# Side-chain swaps in an antibody Fv against a YdhG-like protein

The target was a YdhG-like domain-containing protein from Bacteroidota.

Target sequence: MATLQKKPANTDDYMAVLPAGQRIALERLRKQILAAAPDADDHFGYGLPGFKYNGHPMLYIGAAKNHCALYGSVPVGFKERLKDFTVSKGTIQFTPENPLPAVLVKDIVKAKCAEIELRWPVRMGKVERGVRKLKKAGSRAKRD

Starting Fv, numbered sequentially along each chain: VH: QITLKESGPTLVKPTQTLTLTCTFSGFGFSKSYIGVSWIRQPPGKALEWLASIWWKNVKFYNPSLKSRLTVTKDTSKNQVVLTMTNMDPVDTATYYCARDDVLAFDYWGQGTLVTVSS VL: DIQMTQSPSSLSTSVGDRVTITCRASQDINDALAWYQQKPGKAPKLLIYDATTLQSGVASRFSGSGSGTDFTFTISSLQPEDVATYFCQQSLSATRTFGQGTKLEIK

All structures and binding outcomes described here were predicted by computation, and none was measured in an assay.

## 1. Heavy K56D

Heavy Lys56, in CDR-H2, formed a salt bridge with target Asp13. With aspartate swapped in, the Fv ended up a weaker predicted binder, and the starting design remained the parent sequence.

The mutant could not be placed reliably on the target, so its contacts were unknown. The charge reversal probably replaced an attraction to Asp13 with a repulsion.

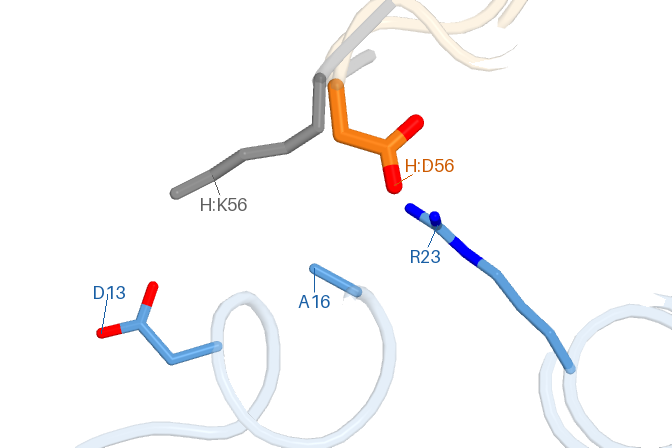
Heavy K56D laid onto the parent's pose, with the old side chain in gray, the new one in orange and target Asp13, Ala16 and Arg23 in blue. Each close-up shows one of several predicted models, with close polar atoms joined by dashes; the text goes by what most predictions agree on, which may be fewer bonds.

## 2. Heavy F60Y

Heavy Phe60, in CDR-H2, rested against target Ile24. Adding a hydroxyl through F60Y amounted to an upgrade in predicted binding, and the mutant became the parent sequence.

Tyr60 lay against target Ala20 and Arg23 and hydrogen-bonded to the arginine. The pose shifted, giving heavy Ser32 backbone hydrogen bonds to target Asp12 and Arg23 while bringing heavy Lys31 near the like charge of target Arg30. The added bonds plausibly outweighed that repulsion.

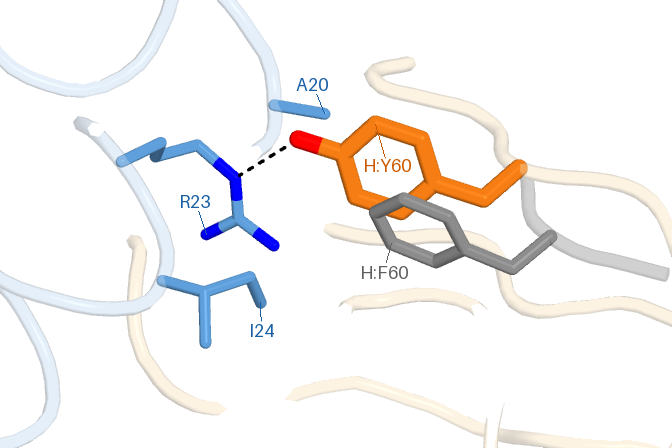
Heavy F60Y with target Ala20, Arg23 and Ile24.

## 3. Heavy V102L

Heavy Val102, in CDR-H3, nestled among target Ile24, Glu27 and Arg28. With V102L, modelled binding came out much weaker than for the parent sequence.

Leucine kept only the Glu27 contact, and light Ala94 also lost touch with target Ile24. The site appeared to suit a compact, beta-branched side chain better than a longer one of similar chemistry.

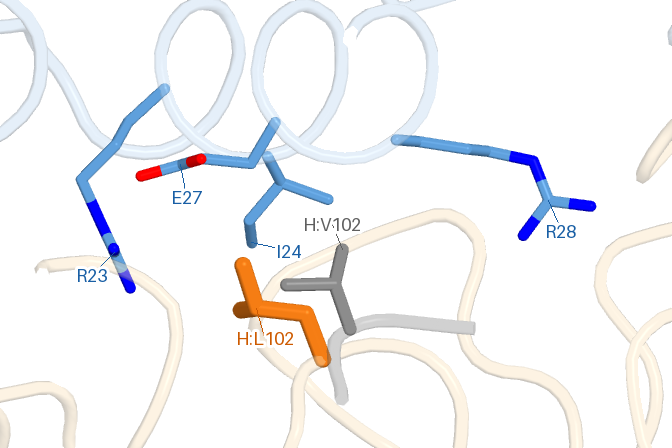
Heavy V102L with target Arg23, Ile24, Glu27 and Arg28.

## 4. Heavy S32A and light Y49T

Heavy Ser32, in CDR-H1, hydrogen-bonded to target Asp12, Glu27 and Arg30, in addition to its backbone bonds. Light Tyr49, in the framework, had no consistent target contact. The computed verdict on S32A with Y49T was strongly detrimental, and neither swap was kept.

No dependable pose emerged. Loss of the serine hydroxyl was a likely cause, since alanine cannot form side-chain hydrogen bonds, but the framework swap could also have contributed.

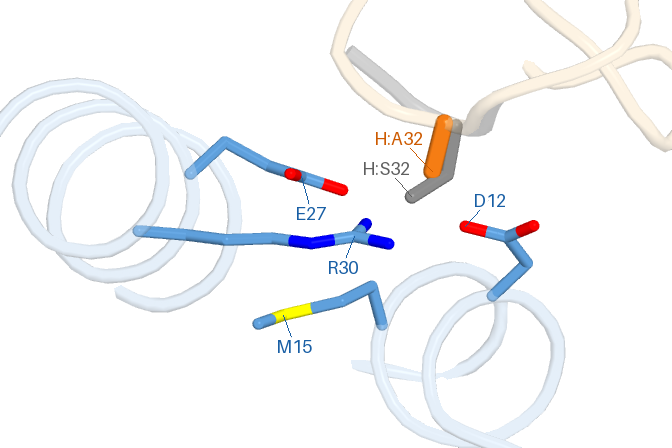
Heavy S32A with target Asp12, Met15, Glu27 and Arg30.

## 5. Heavy L103S and light Q55E

Heavy Leu103, in CDR-H3, leaned on target Arg28 and Lys31, whereas light Gln55, in CDR-L2, made no lasting contact. The predicted affinity of the L103S and Q55E mutant came out about even with that of the parent sequence, which was retained.

Ser103 only grazed Arg28, Glu55 found no regular partner, and light Ser91 lost its hydrogen bond to Arg28. Either the lost contacts were worth little or the two swaps offset each other.

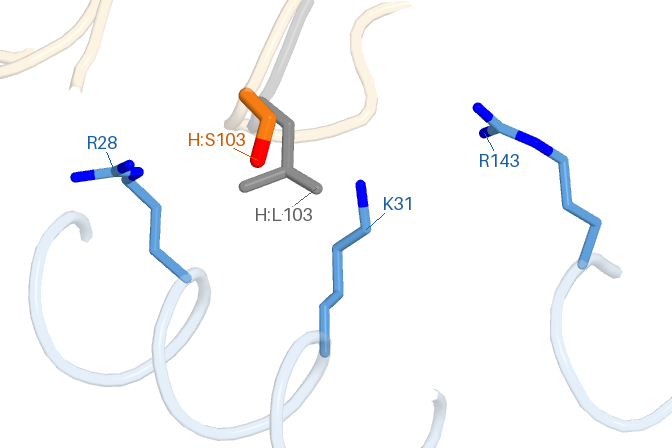
Heavy L103S with target Arg28, Lys31 and Arg143.

## 6. Heavy W54Y

Heavy Trp54, in CDR-H2, lay against target Arg23. Relative to the parent sequence, W54Y made the Fv a far better predicted binder, and the swap was carried forward.

Tyr54 met the same arginine, while target Ile24 gained a contact with heavy Tyr60 and lost one with light Ala94. The smaller ring may have fitted better, although these modest changes did not explain so large a gain.

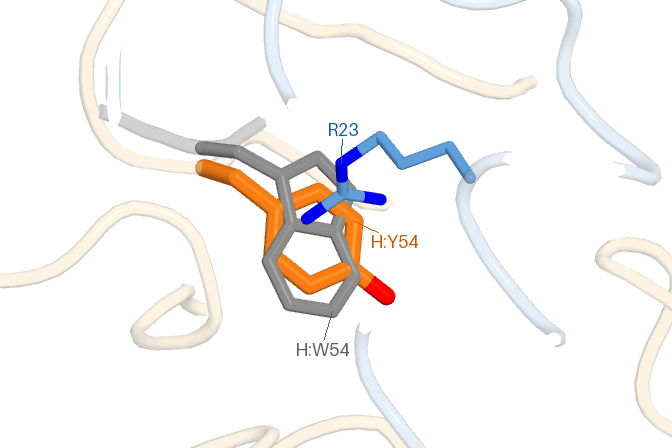
Heavy W54Y with target Arg23.

## 7. Heavy L103S

Heavy Leu103, still touching target Arg28 and Lys31, was next replaced on its own. With serine swapped in, the Fv was predicted to bind much like the parent sequence, and leucine stayed.

Serine only brushed those residues. Elsewhere, the losses included the bond from light Ser91 to Arg28, while heavy Trp55 reached target Asp13 and Ala16 and heavy Asp101 gained a backbone hydrogen bond to target Lys31. Leucine's bulk seemed dispensable, perhaps because other contacts compensated.

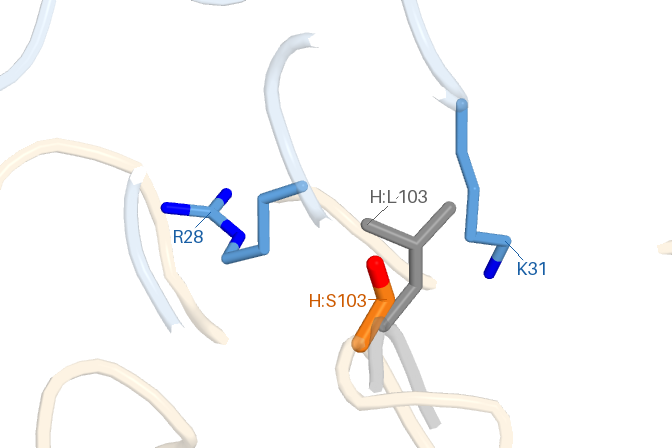
Heavy L103S with target Arg28 and Lys31.

## 8. Heavy L103E

L103E put a negative charge where heavy Leu103 had touched the positively charged target Arg28 and Lys31. It proved a severe downgrade to predicted binding.

Glu103 did form a salt bridge with target Lys31, but the Arg28 contact disappeared. Because serine had been tolerated, lost bulk was an unlikely explanation. The carboxylate may have cost more to strip of water than the bridge repaid, or been repelled by the Fv's own acidic residues.

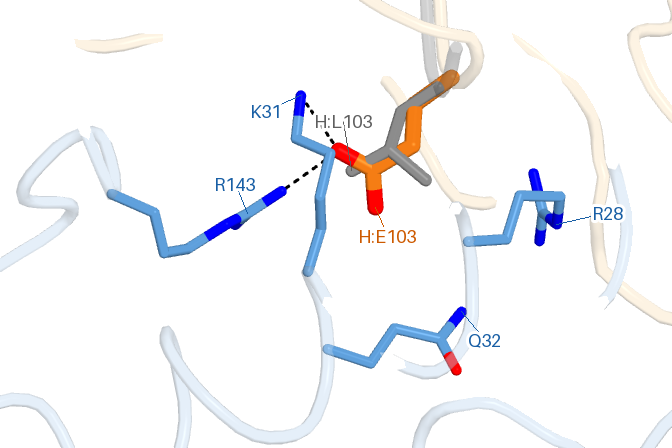
Heavy L103E with target Arg28, Lys31, Gln32 and Arg143.

## 9. Heavy Y54D

The ring of heavy Tyr54, which rested on target Arg23, was exchanged for a short acidic side chain. With Y54D, computed binding came out far weaker than for the parent sequence.

Asp54 formed a salt bridge with Arg23, but heavy Lys31 lost its bridge to target Asp42, and heavy Ser32 lost its backbone bond to target Asp12. A broad ring against this arginine was apparently worth more than an opposite charge.

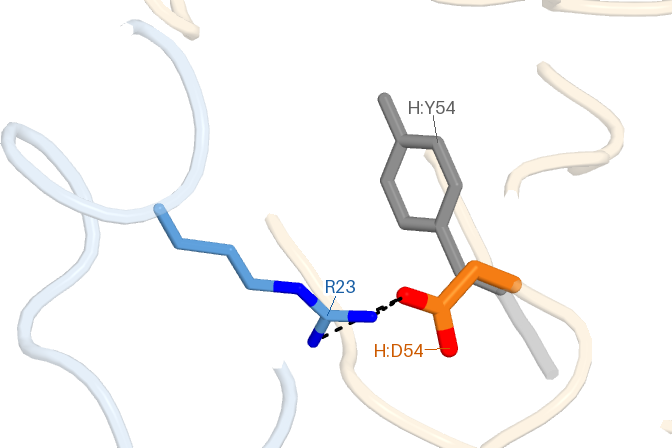
Heavy Y54D with target Arg23.

## 10. Heavy K56W

Heavy Lys56 now touched target Asp12 and Ala16 as well as pairing with Asp13. When the K56W mutant was assessed, the predicted effect on binding was detrimental.

Trp56 kept the Ala16 contact and hydrogen-bonded to Asp13, while heavy Tyr60 parted from target Ile24. A neutral hydrogen bond was probably an incomplete substitute for the charge pair.

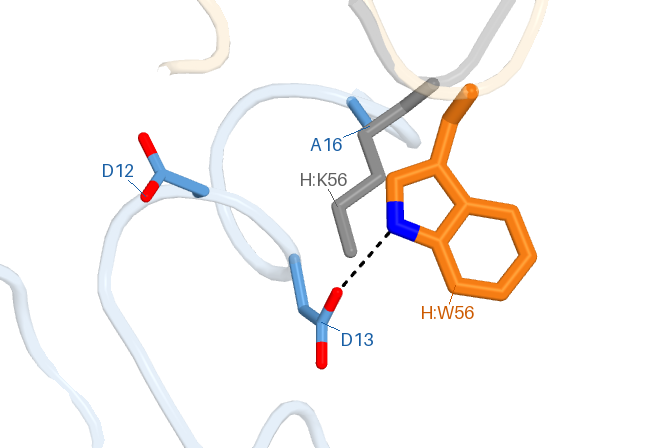
Heavy K56W with target Asp12, Asp13 and Ala16.

## 11. Heavy Y54F

Y54F removed only the hydroxyl from heavy Tyr54, the ring against target Arg23. Set against the parent sequence, the mutant's predicted affinity came out behind.

Phe54 still lay on Arg23. Heavy Trp55 gained contacts with target Asp13 and Ala16, and heavy Tyr60 lost target Ile24. The hydroxyl had shown no hydrogen bond to the target, so its benefit may have been indirect, through the positioning of the loop.

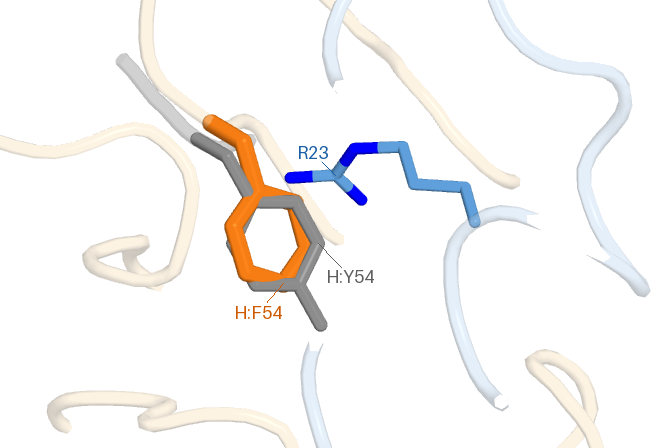
Heavy Y54F with target Arg23.

## 12. Heavy K56H

Histidine replaced heavy Lys56 beside target Asp12, Asp13 and Ala16. Relative to the parent sequence, K56H made the Fv a much poorer predicted binder.

His56 hydrogen-bonded to target Glu27 and left Asp13 behind. Contacts in CDR-H1 also changed: heavy Tyr33 gained hydrogen bonds, but heavy Lys31 lost target Asp42 and heavy Ser32 lost its backbone bond to Asp12. Being shorter and mostly uncharged, histidine presumably could not anchor the loop as lysine had.

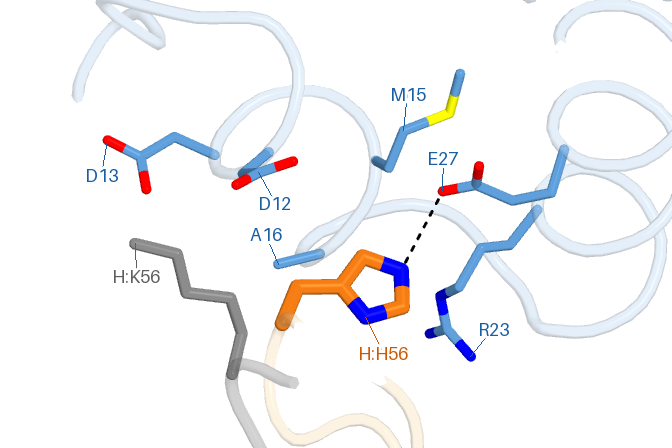
Heavy K56H with target Asp12, Asp13, Met15, Ala16, Arg23 and Glu27.

## 13. Heavy K56R

K56R preserved the positive charge of heavy Lys56, which bridged to target Asp13 and touched Asp12 and Ala16. With arginine swapped in, the Fv ended up a weaker binder in the prediction, and lysine stayed.

Arg56 kept the salt bridge but lost both other contacts. Among the shifts elsewhere, light Ala94 replaced heavy Tyr60 against target Ile24. Charge alone seemed insufficient, and lysine's slender shape probably mattered too.

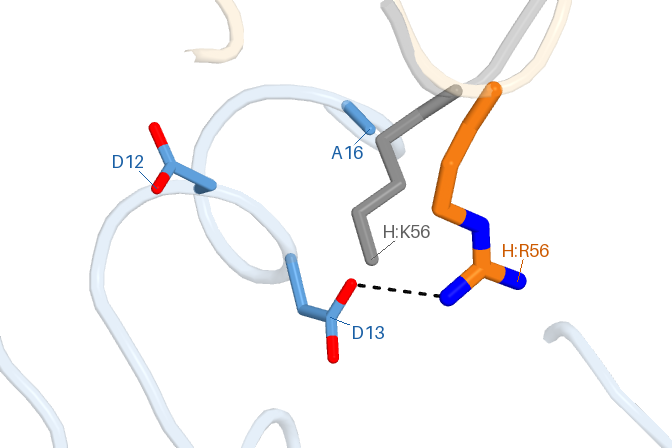
Heavy K56R with target Asp12, Asp13 and Ala16.

## 14. Heavy W55L and light S91Y

Heavy Trp55, in CDR-H2, touched target Asp12, and light Ser91, in CDR-L3, hydrogen-bonded to target Arg28. Together, W55L and S91Y amounted to an upgrade in predicted binding, and both were kept.

Leu55 retained the Asp12 contact, while Tyr91 packed against Arg28 in place of the hydrogen bond. Heavy Leu103 took over target Ile24 from heavy Tyr60 and Val102, and Val102 reached target Lys31. Another tyrosine against an arginine may have helped, but neither swap was tested alone.

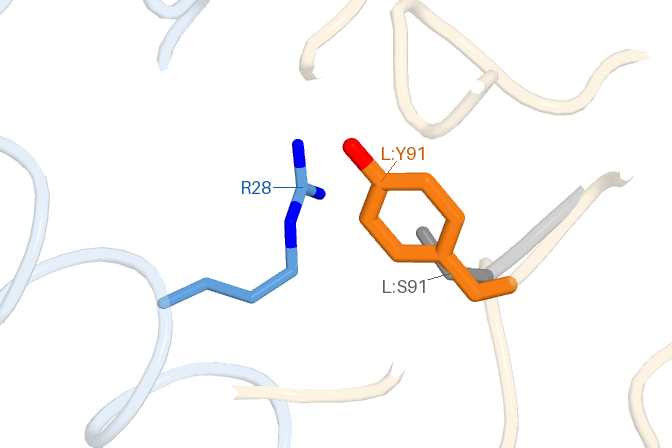
Light S91Y with target Arg28.

## The resulting design and the target's preferences

The best design overall carried heavy W54Y, W55L and F60Y with light S91Y. It was predicted to bind far better than the starting Fv, through a confidently modelled interface.

Final sequence: VH: QITLKESGPTLVKPTQTLTLTCTFSGFGFSKSYIGVSWIRQPPGKALEWLASIYLKNVKYYNPSLKSRLTVTKDTSKNQVVLTMTNMDPVDTATYYCARDDVLAFDYWGQGTLVTVSS VL: DIQMTQSPSSLSTSVGDRVTITCRASQDINDALAWYQQKPGKAPKLLIYDATTLQSGVASRFSGSGSGTDFTFTISSLQPEDVATYFCQQYLSATRTFGQGTKLEIK

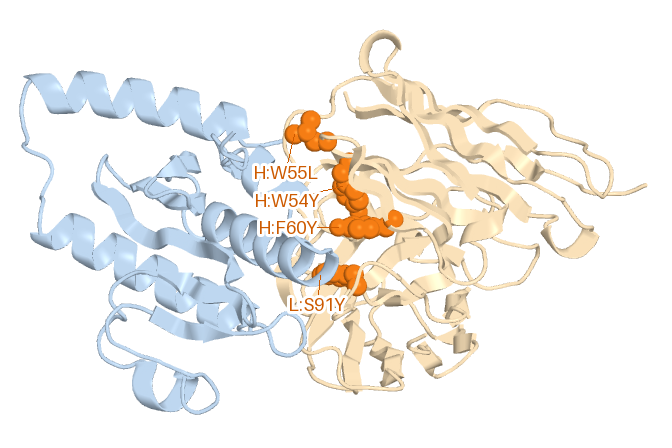
The whole final complex, with the target in pale blue, the Fv in pale orange and the side chains that differ from the start as orange spheres.

The predictions favored tyrosines at heavy positions 54 and 60, both beside target Arg23. They also favored lysine at heavy 56 for target Asp13, and compact valine at heavy 102 against target Glu27 and Arg28. Light Tyr91 and heavy Leu55 were supported only as a pair. Heavy Ser32 appeared worth keeping for its bonds to target Asp12, Glu27 and Arg30, although it was changed only alongside light Tyr49. Light Asp31 and Asp50 formed salt bridges with target Arg28, and heavy Asp101 with target Lys31, but none of these was varied.

Heavy position 103 accepted either leucine or serine. Elsewhere on the heavy chain, the predictions argued against several seemingly conservative choices: tryptophan or phenylalanine at 54, arginine at 56 and leucine at 102. They also disfavored acidic side chains at heavy 54, 56 and 103, even where the acid formed a new salt bridge with the target.